The target is PqqD, the peptide chaperone of pyrroloquinoline quinone biosynthesis, from Pseudomonadota: MSETITITAENIIEISPMYLFRWEEPQQAYVLLYPEGIVKVNETGAEILKLCDGINTVSEVITKLNDKYSTDVTESINKFLEVAHAKGWVRIKS

The starting design is a helical minibinder of 90 residues: SEEKDEELEELIKLIEKARKRLEKFLEEEEIDVISAFLAIEYGIEMIKRGLKLIKEGGVSEEVIKKLIIAIIKFLKVARKVLKKLIKQFQ

Folding the sequences together gives this model.
């Protein structure tokens, strides 16, 4: 059963309740903690996930990170969110 | 309510997954300390969320019983894992 989900600028995205997102000193990385283990998240992914709070729209995430890096990172954010959604790390709240 | 019951049942499933992860540590020759504590912490957090949901009201007695059973099973295995860790430091 194939499902293609298009995340839109108006969608509100949140980290799935299945995951605990936090910094882990032994790994020296942000991780998504789940029952069977952890997923290490690189610095770019962690910055995106910090904004996936169930409040920001995708548009707001993009605007905040474009401002933070003083460059257009829109394509990178959209690609990350597509992968994260496919992996179940994030879900569409609305 | 049906919505509250379903939400708690999802948490119960996560507690059970954490318990099963802990059971696998008991099969290992040497437990990785950090991994074991992460699994325990995860289960404790899901338990906390379940208890909060009960405090909000609207959860049936049947599902509350399921949570209690899941907590008991989780704590029993967590105790075994911690005891094995203490032996490992000998």
């Amino acid at each position: 059963m194939s499902e293609t989900i298009t995340i839109t600028a108006e969608n509100i995205i949140e980290i799935s309740p299945m995951y605990l997102f936090r910094w882990e000193e032994p790994q020296q990385a942000y991780v998504l903690l789940y029952p069977e283990g952890i997923v290490k998240v690189n610095e770019t992914g962690a910055e995106i996930l910090k904004l996936c709070d169930g409040i920001n729209t995708v548009s707001e995430v993009i605007t905040k990170l474009n401002d933070k890096y003083s460059t257009d990172v829109t394509e990178s954010i959209n690609k990350f969110l597509e992968v994260a959604h496919a992996k179940g790390w994030v879900r569409i709240k609305s | 309510s049906e919505e509250k019951d379903e939400e708690l049942e999802e948490l119960i499933k996560l507690i059970e997954k954490a318990r099963k992860r802990l059971e696998k540590f008991l099969e290992e020759e040497e437990i990785d300390v950090i991994s074991a504590f992460l699994a325990i912490e995860y289960g404790i957090e899901m338990i906390k969320r379940g208890l909060k949901l009960i405090k909000e009201g609207g959860v049936s007695e049947e599902v509350i019983k399921k949570l209690i059973i899941a907590i008991i099973k989780f704590l029993k295995v967590a105790r075994k894992v911690l005891k094995k860790l203490i032996k490992q430091f000998q």

The site centers on the target's strand residues Leu20, Leu33 and Tyr34 and loop residues Pro17, Met18 and Pro35. This largely nonpolar surface is accompanied by the charged Arg22, Glu24 and Glu36. The binder's second helix supplies most of the contacts, while its first meets the target's loop at Pro35 and Glu36. All structures and outcomes described here are computed rather than measured.

## Variant 1: Ala18

Glutamine in place of Ala18, in the binder's first helix, gives a far poorer predicted binder than the starting design. The alanine only grazes the target's Pro35, and with glutamine the complex cannot be modelled reliably. A long, polar side chain may fit badly beside the nonpolar proline ring. Alanine stays.

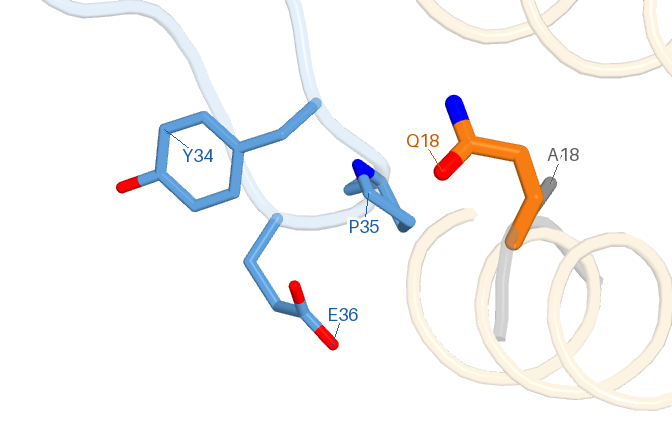
Glutamine (orange) in place of Ala18 (gray), overlaid on the earlier design's pose, with the target's Tyr34, Pro35 and Glu36 in blue. These views use one predicted model apiece and draw its polar contacts as dashes; some don't hold up in repeat predictions, and the text doesn't count them.

## Variant 2: Tyr42

With leucine in place of Tyr42, in the binder's second helix, predicted binding is much weaker. The tyrosine hydrogen-bonds to the backbone of the target's Met18 and nestles against its Leu20, Leu33, Tyr34 and Pro35. The variant has no dependable pose and is dropped. Leucine is hydrophobic, but it offers no side-chain hydrogen bond and is probably too short to span this patch.

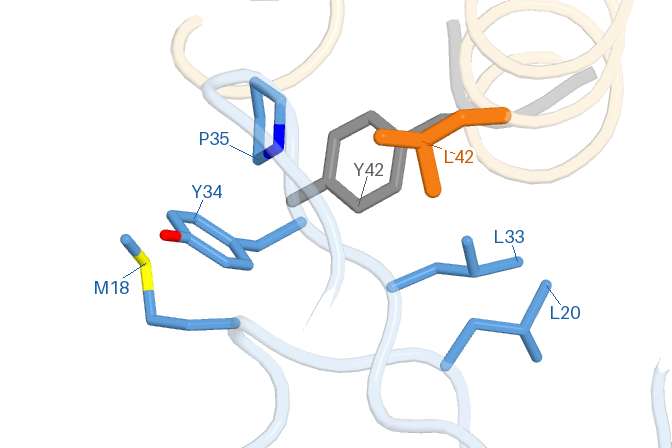
Leucine in place of Tyr42, with the target's Met18, Leu20, Leu33, Tyr34 and Pro35.

## Variant 3: Phe89

Leucine in place of Phe89, at the end of the binder's third helix, is predicted to be tolerated. Neither side chain keeps any contact with the target, which likely explains the indifference. Neutral substitutions are not carried forward, so the starting sequence remains the best design so far.

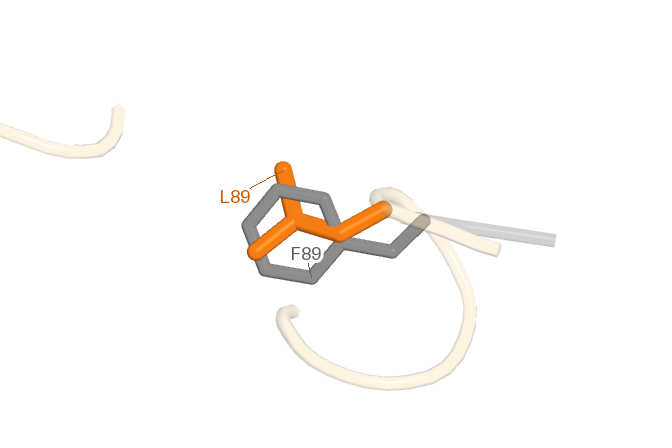
Leucine in place of Phe89, with no target residue near enough to show.

## Variant 4: Arg49

Histidine in place of Arg49, in the second helix, leaves predicted binding about the same. Arginine donates a hydrogen bond to the backbone of the target's Pro17, whereas the shorter histidine makes no lasting contact. Elsewhere, a salt bridge appears between the binder's Glu10 and the target's Arg91. Either the lost bond is worth little or the new pairing offsets it.

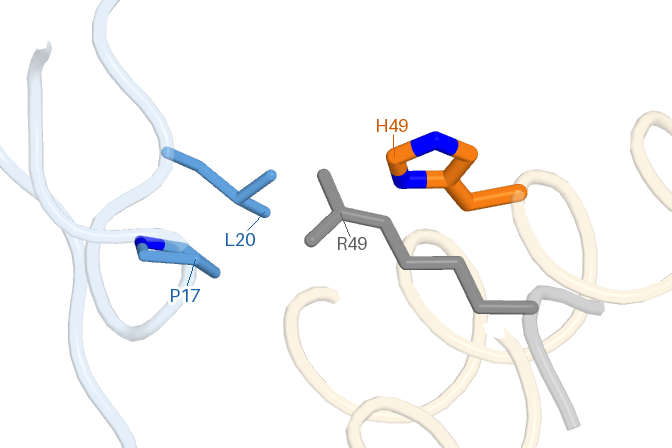
Histidine in place of Arg49, near the target's Pro17 and Leu20.

## Variant 5: Leu38

Lysine in place of Leu38, in the second helix, is neither superior nor inferior by the score. Leucine rests on the target's Leu33. Lysine keeps that contact, reaches the target's Ile38 and forms a salt bridge with its Glu24, while the binder's Glu10 again pairs with the target's Arg91. Lysine's hydrocarbon stem can apparently stand in for leucine, but the charge pairs may only repay the cost of shedding water.

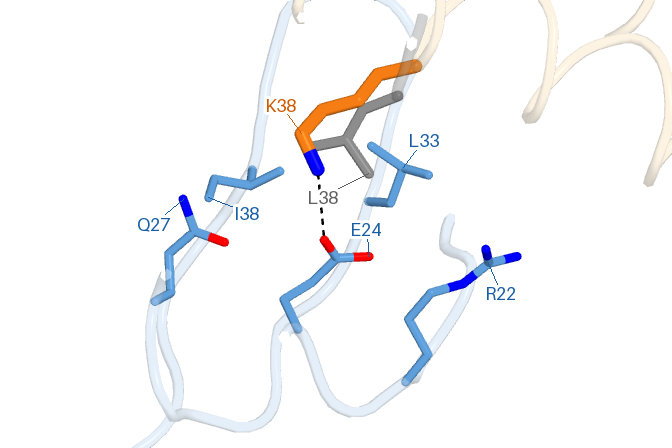
Lysine in place of Leu38, with target residues including Glu24, Leu33 and Ile38.

## Variant 6: Tyr42

Tryptophan in place of the binder's Tyr42 is predicted to be tolerated, without advantage. It preserves tyrosine's contacts, adding a hydrogen bond to the backbone of the target's Leu33 and packing against its Met18. The binder's Glu10, Leu14 and Arg21 also gain interactions, with the target's Arg91, Pro17 and Pro35 respectively. Either aromatic side chain seems to satisfy this patch, and extra contacts need not improve a design. Tyrosine is retained.

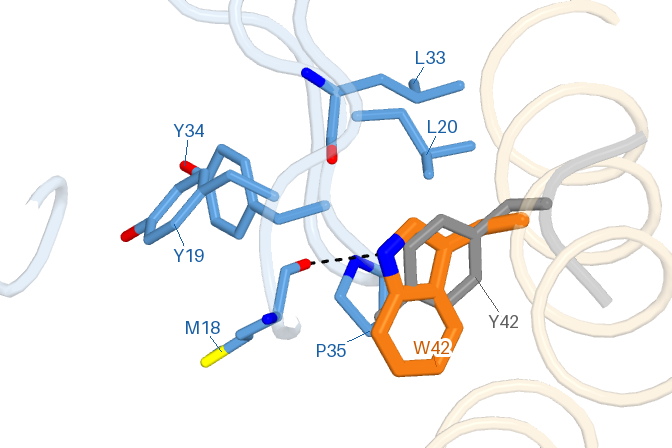
Tryptophan in place of Tyr42, among the target's Met18, Tyr19, Leu20, Leu33, Tyr34 and Pro35.

## Variant 7: Glu41

Alanine in place of Glu41, in the second helix, makes little difference to predicted binding. Glutamate forms a salt bridge with the target's Arg22, which alanine hardly reaches. The bridge therefore seems dispensable, as is common when water can solvate the separated charges well.

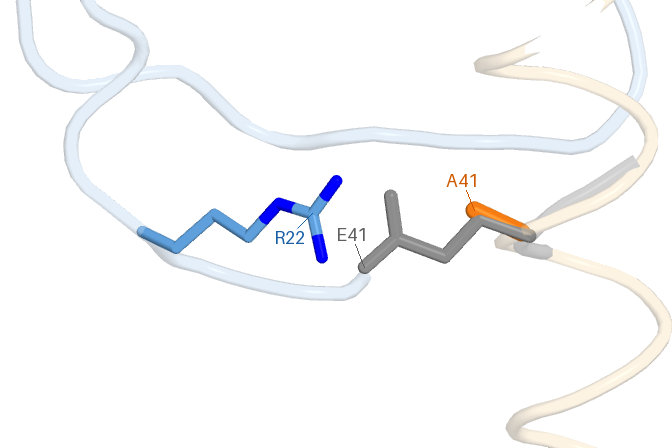
Alanine in place of Glu41, beside the target's Arg22.

## Variant 8: Tyr42

Glutamine in place of the binder's Tyr42 is predicted to weaken binding greatly. No trustworthy pose emerges to compare with tyrosine's fit against the target's Leu20, Leu33, Tyr34 and Pro35. Glutamine can form hydrogen bonds and leucine is hydrophobic, yet only tryptophan has matched tyrosine. The likely requirement is a broad aromatic surface, perhaps together with a well-placed hydrogen bond donor.

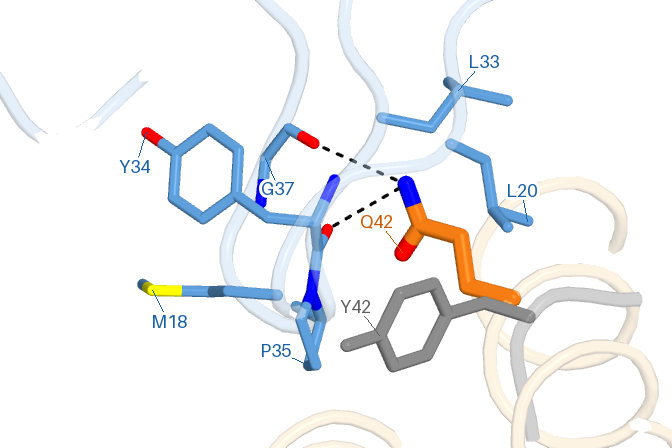
Glutamine in place of Tyr42, with target residues including Met18, Leu20, Leu33, Tyr34 and Pro35.

## Variant 9: Ile34

With leucine in place of Ile34, in the second helix, the variant is level with the best design so far by the score. Isoleucine leans on the target's Pro26, and its differently branched isomer does not maintain that contact. This bit of packing appears to contribute little.

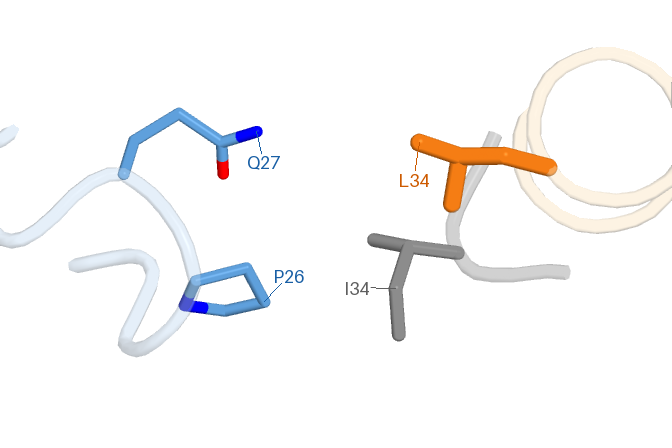
Leucine in place of Ile34, near the target's Pro26 and Gln27.

## Variant 10: Lys17

Valine in place of Lys17, in the first helix, is predicted to be neutral. Both residues lie against the target's Pro35, suggesting that a short hydrocarbon group suffices for that contact. Elsewhere, the binder's Glu10 and Arg21 gain salt bridges to the target's Arg91 and Glu36, respectively. The binder's Leu14 meets the target's Pro17, while its Tyr42 loses touch with the target's Leu33. The rearrangement brings no net benefit.

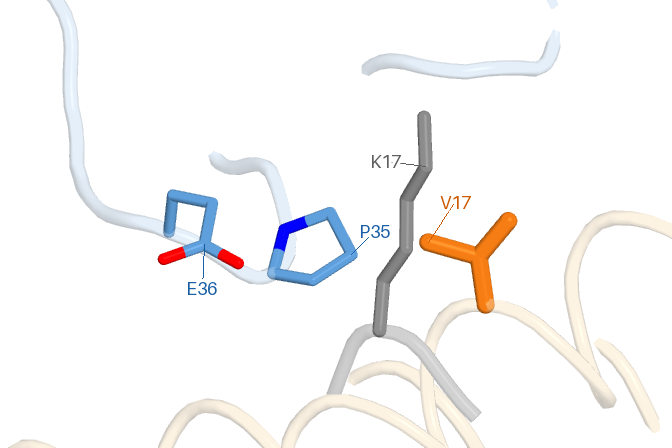
Valine in place of Lys17, beside the target's Pro35 and Glu36.

## Variant 11: Leu38

Methionine in place of the binder's Leu38 gives a comparable predicted binder. The flexible chain keeps leucine's contact with the target's Leu33 and extends to its Glu24 and Ile38. Leucine, lysine and methionine all cover Leu33 and fare alike, so reaching farther seems to earn nothing.

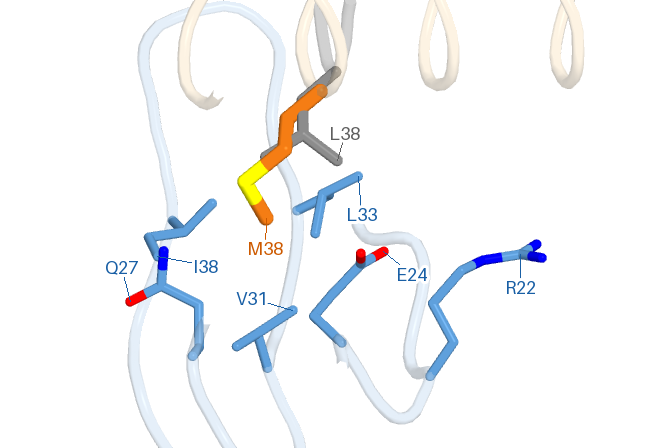
Methionine in place of Leu38, with target residues including Glu24, Leu33 and Ile38.

## Variant 12: Leu14

Alanine in place of Leu14, in the first helix, leaves predicted binding essentially unchanged. Leucine only brushes the target's Met18 and Pro35, while alanine, though smaller, settles against Met18. In this design the larger side chain apparently has little contact to lose. The starting sequence is still the best design so far.

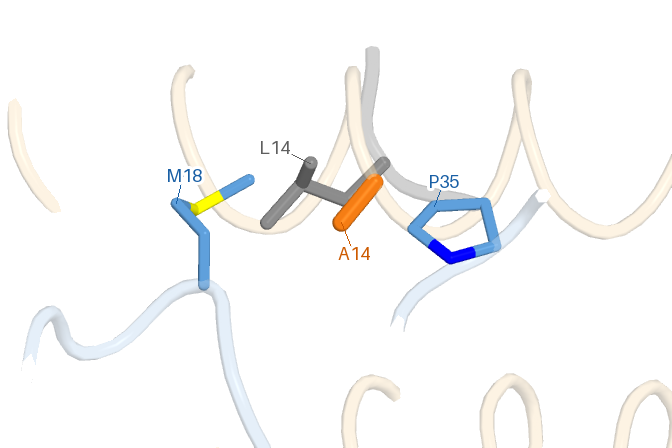
Alanine in place of Leu14, near the target's Met18 and Pro35.

## Variant 13: Ala18

Valine in place of the binder's Ala18 is predicted to strengthen binding. Where alanine merely skims the target's Pro35, valine packs against it, although the binder's Arg21 gives up its own contact with that proline. Given the result with glutamine, the position seems to reward a modest addition of nonpolar bulk. This variant becomes the best design so far, and Val18 is carried forward.

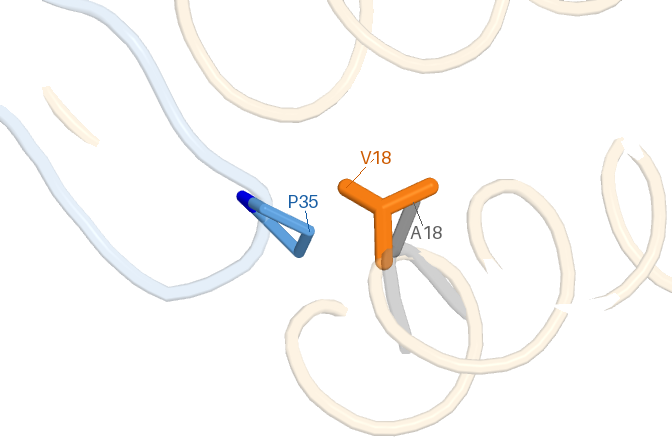
Valine in place of Ala18, beside the target's Pro35.

## Variant 14: Lys17

Arginine in place of the binder's Lys17, added to the Val18 design, gives a far better predicted binder. Like lysine, it lies against the target's Pro35, but it also forms a salt bridge with the target's Glu36. Its longer reach and broad guanidinium group plausibly let it do both at once, whereas lysine and valine supply only the packing. Arg17 joins Val18 in the best design so far.

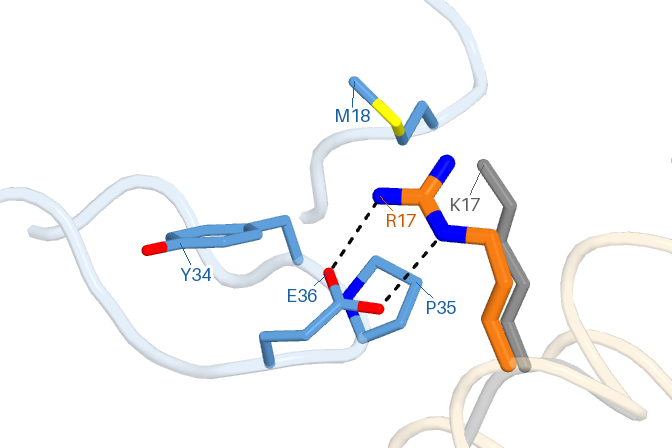
Arginine in place of Lys17, with the target's Met18, Tyr34, Pro35 and Glu36.

## Variant 15: Glu10

Isoleucine in place of Glu10, in the first helix, is predicted to be tolerated but brings no gain. Neither residue holds a contact with the target in this design. The result fits the earlier variants in which a bridge from Glu10 to the target's Arg91 came without improvement. Glutamate stays.

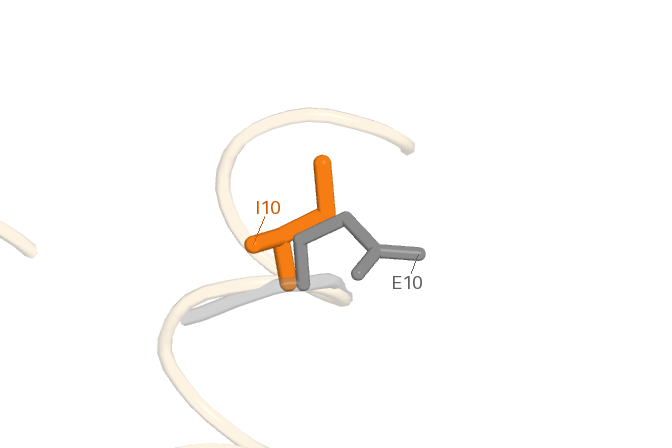
Isoleucine in place of Glu10, with no target residue close enough to appear.

## Variant 16: Leu14

Alanine in place of the binder's Leu14, now alongside Arg17 and Val18, is predicted to be severely damaging. In the best design so far, leucine sits against the target's Met18, whereas alanine makes only glancing contact with Met18 and Pro35. A new salt bridge from the binder's Glu10 to the target's Arg91 does not compensate, and leucine is kept.

The same substitution is neutral in the starting design. Arg17 and Val18 may seat the first helix so that it relies on Leu14, which is a reason to recheck a tolerated substitution once its neighbors change.

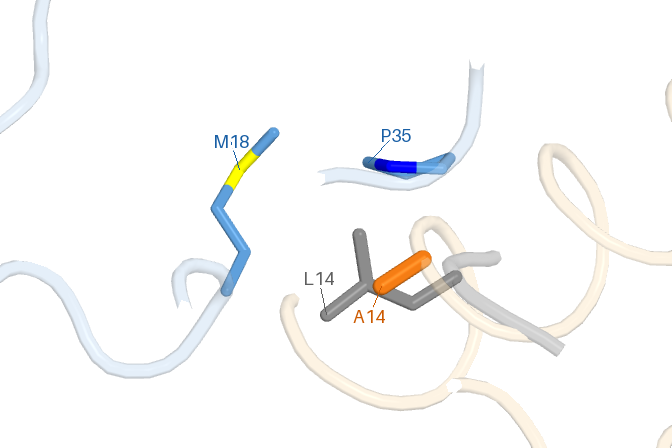
Alanine in place of Leu14, shown with the target's Met18 and Pro35.

## The resulting design

The best design overall is variant 14, with arginine in place of Lys17 and valine in place of Ala18. Its predicted binding is far stronger than that of the starting design, and its interface is modelled with confidence.

Its sequence is: SEEKDEELEELIKLIERVRKRLEKFLEEEEIDVISAFLAIEYGIEMIKRGLKLIKEGGVSEEVIKKLIIAIIKFLKVARKVLKKLIKQFQ

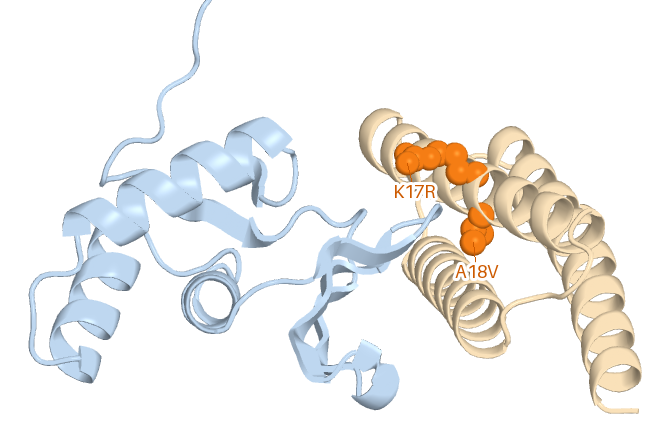
The whole final complex, with the target in pale blue, the binder in pale orange and the binder's Arg17 and Val18 side chains as orange spheres.

## What PqqD wants from a binder

The predictions favor a large aromatic residue at binder position 42, covering the target's Leu20, Leu33, Tyr34 and Pro35 and hydrogen-bonding to its Met18 backbone. Tyrosine and tryptophan both serve. On the binder's first helix, they favor a compact, nonpolar valine at 18 against the target's Pro35, and an arginine at 17 that touches the same proline while pairing with the target's Glu36. With those two present, leucine is favored at 14, against the target's Met18.

Binder positions 10, 34, 38, 41, 49 and 89 accept the single substitutions tried, with no predicted gain. The choices to avoid, by these predictions, are leucine or glutamine at 42, a long polar residue such as glutamine at 18, and alanine at 14 once Arg17 and Val18 are in place.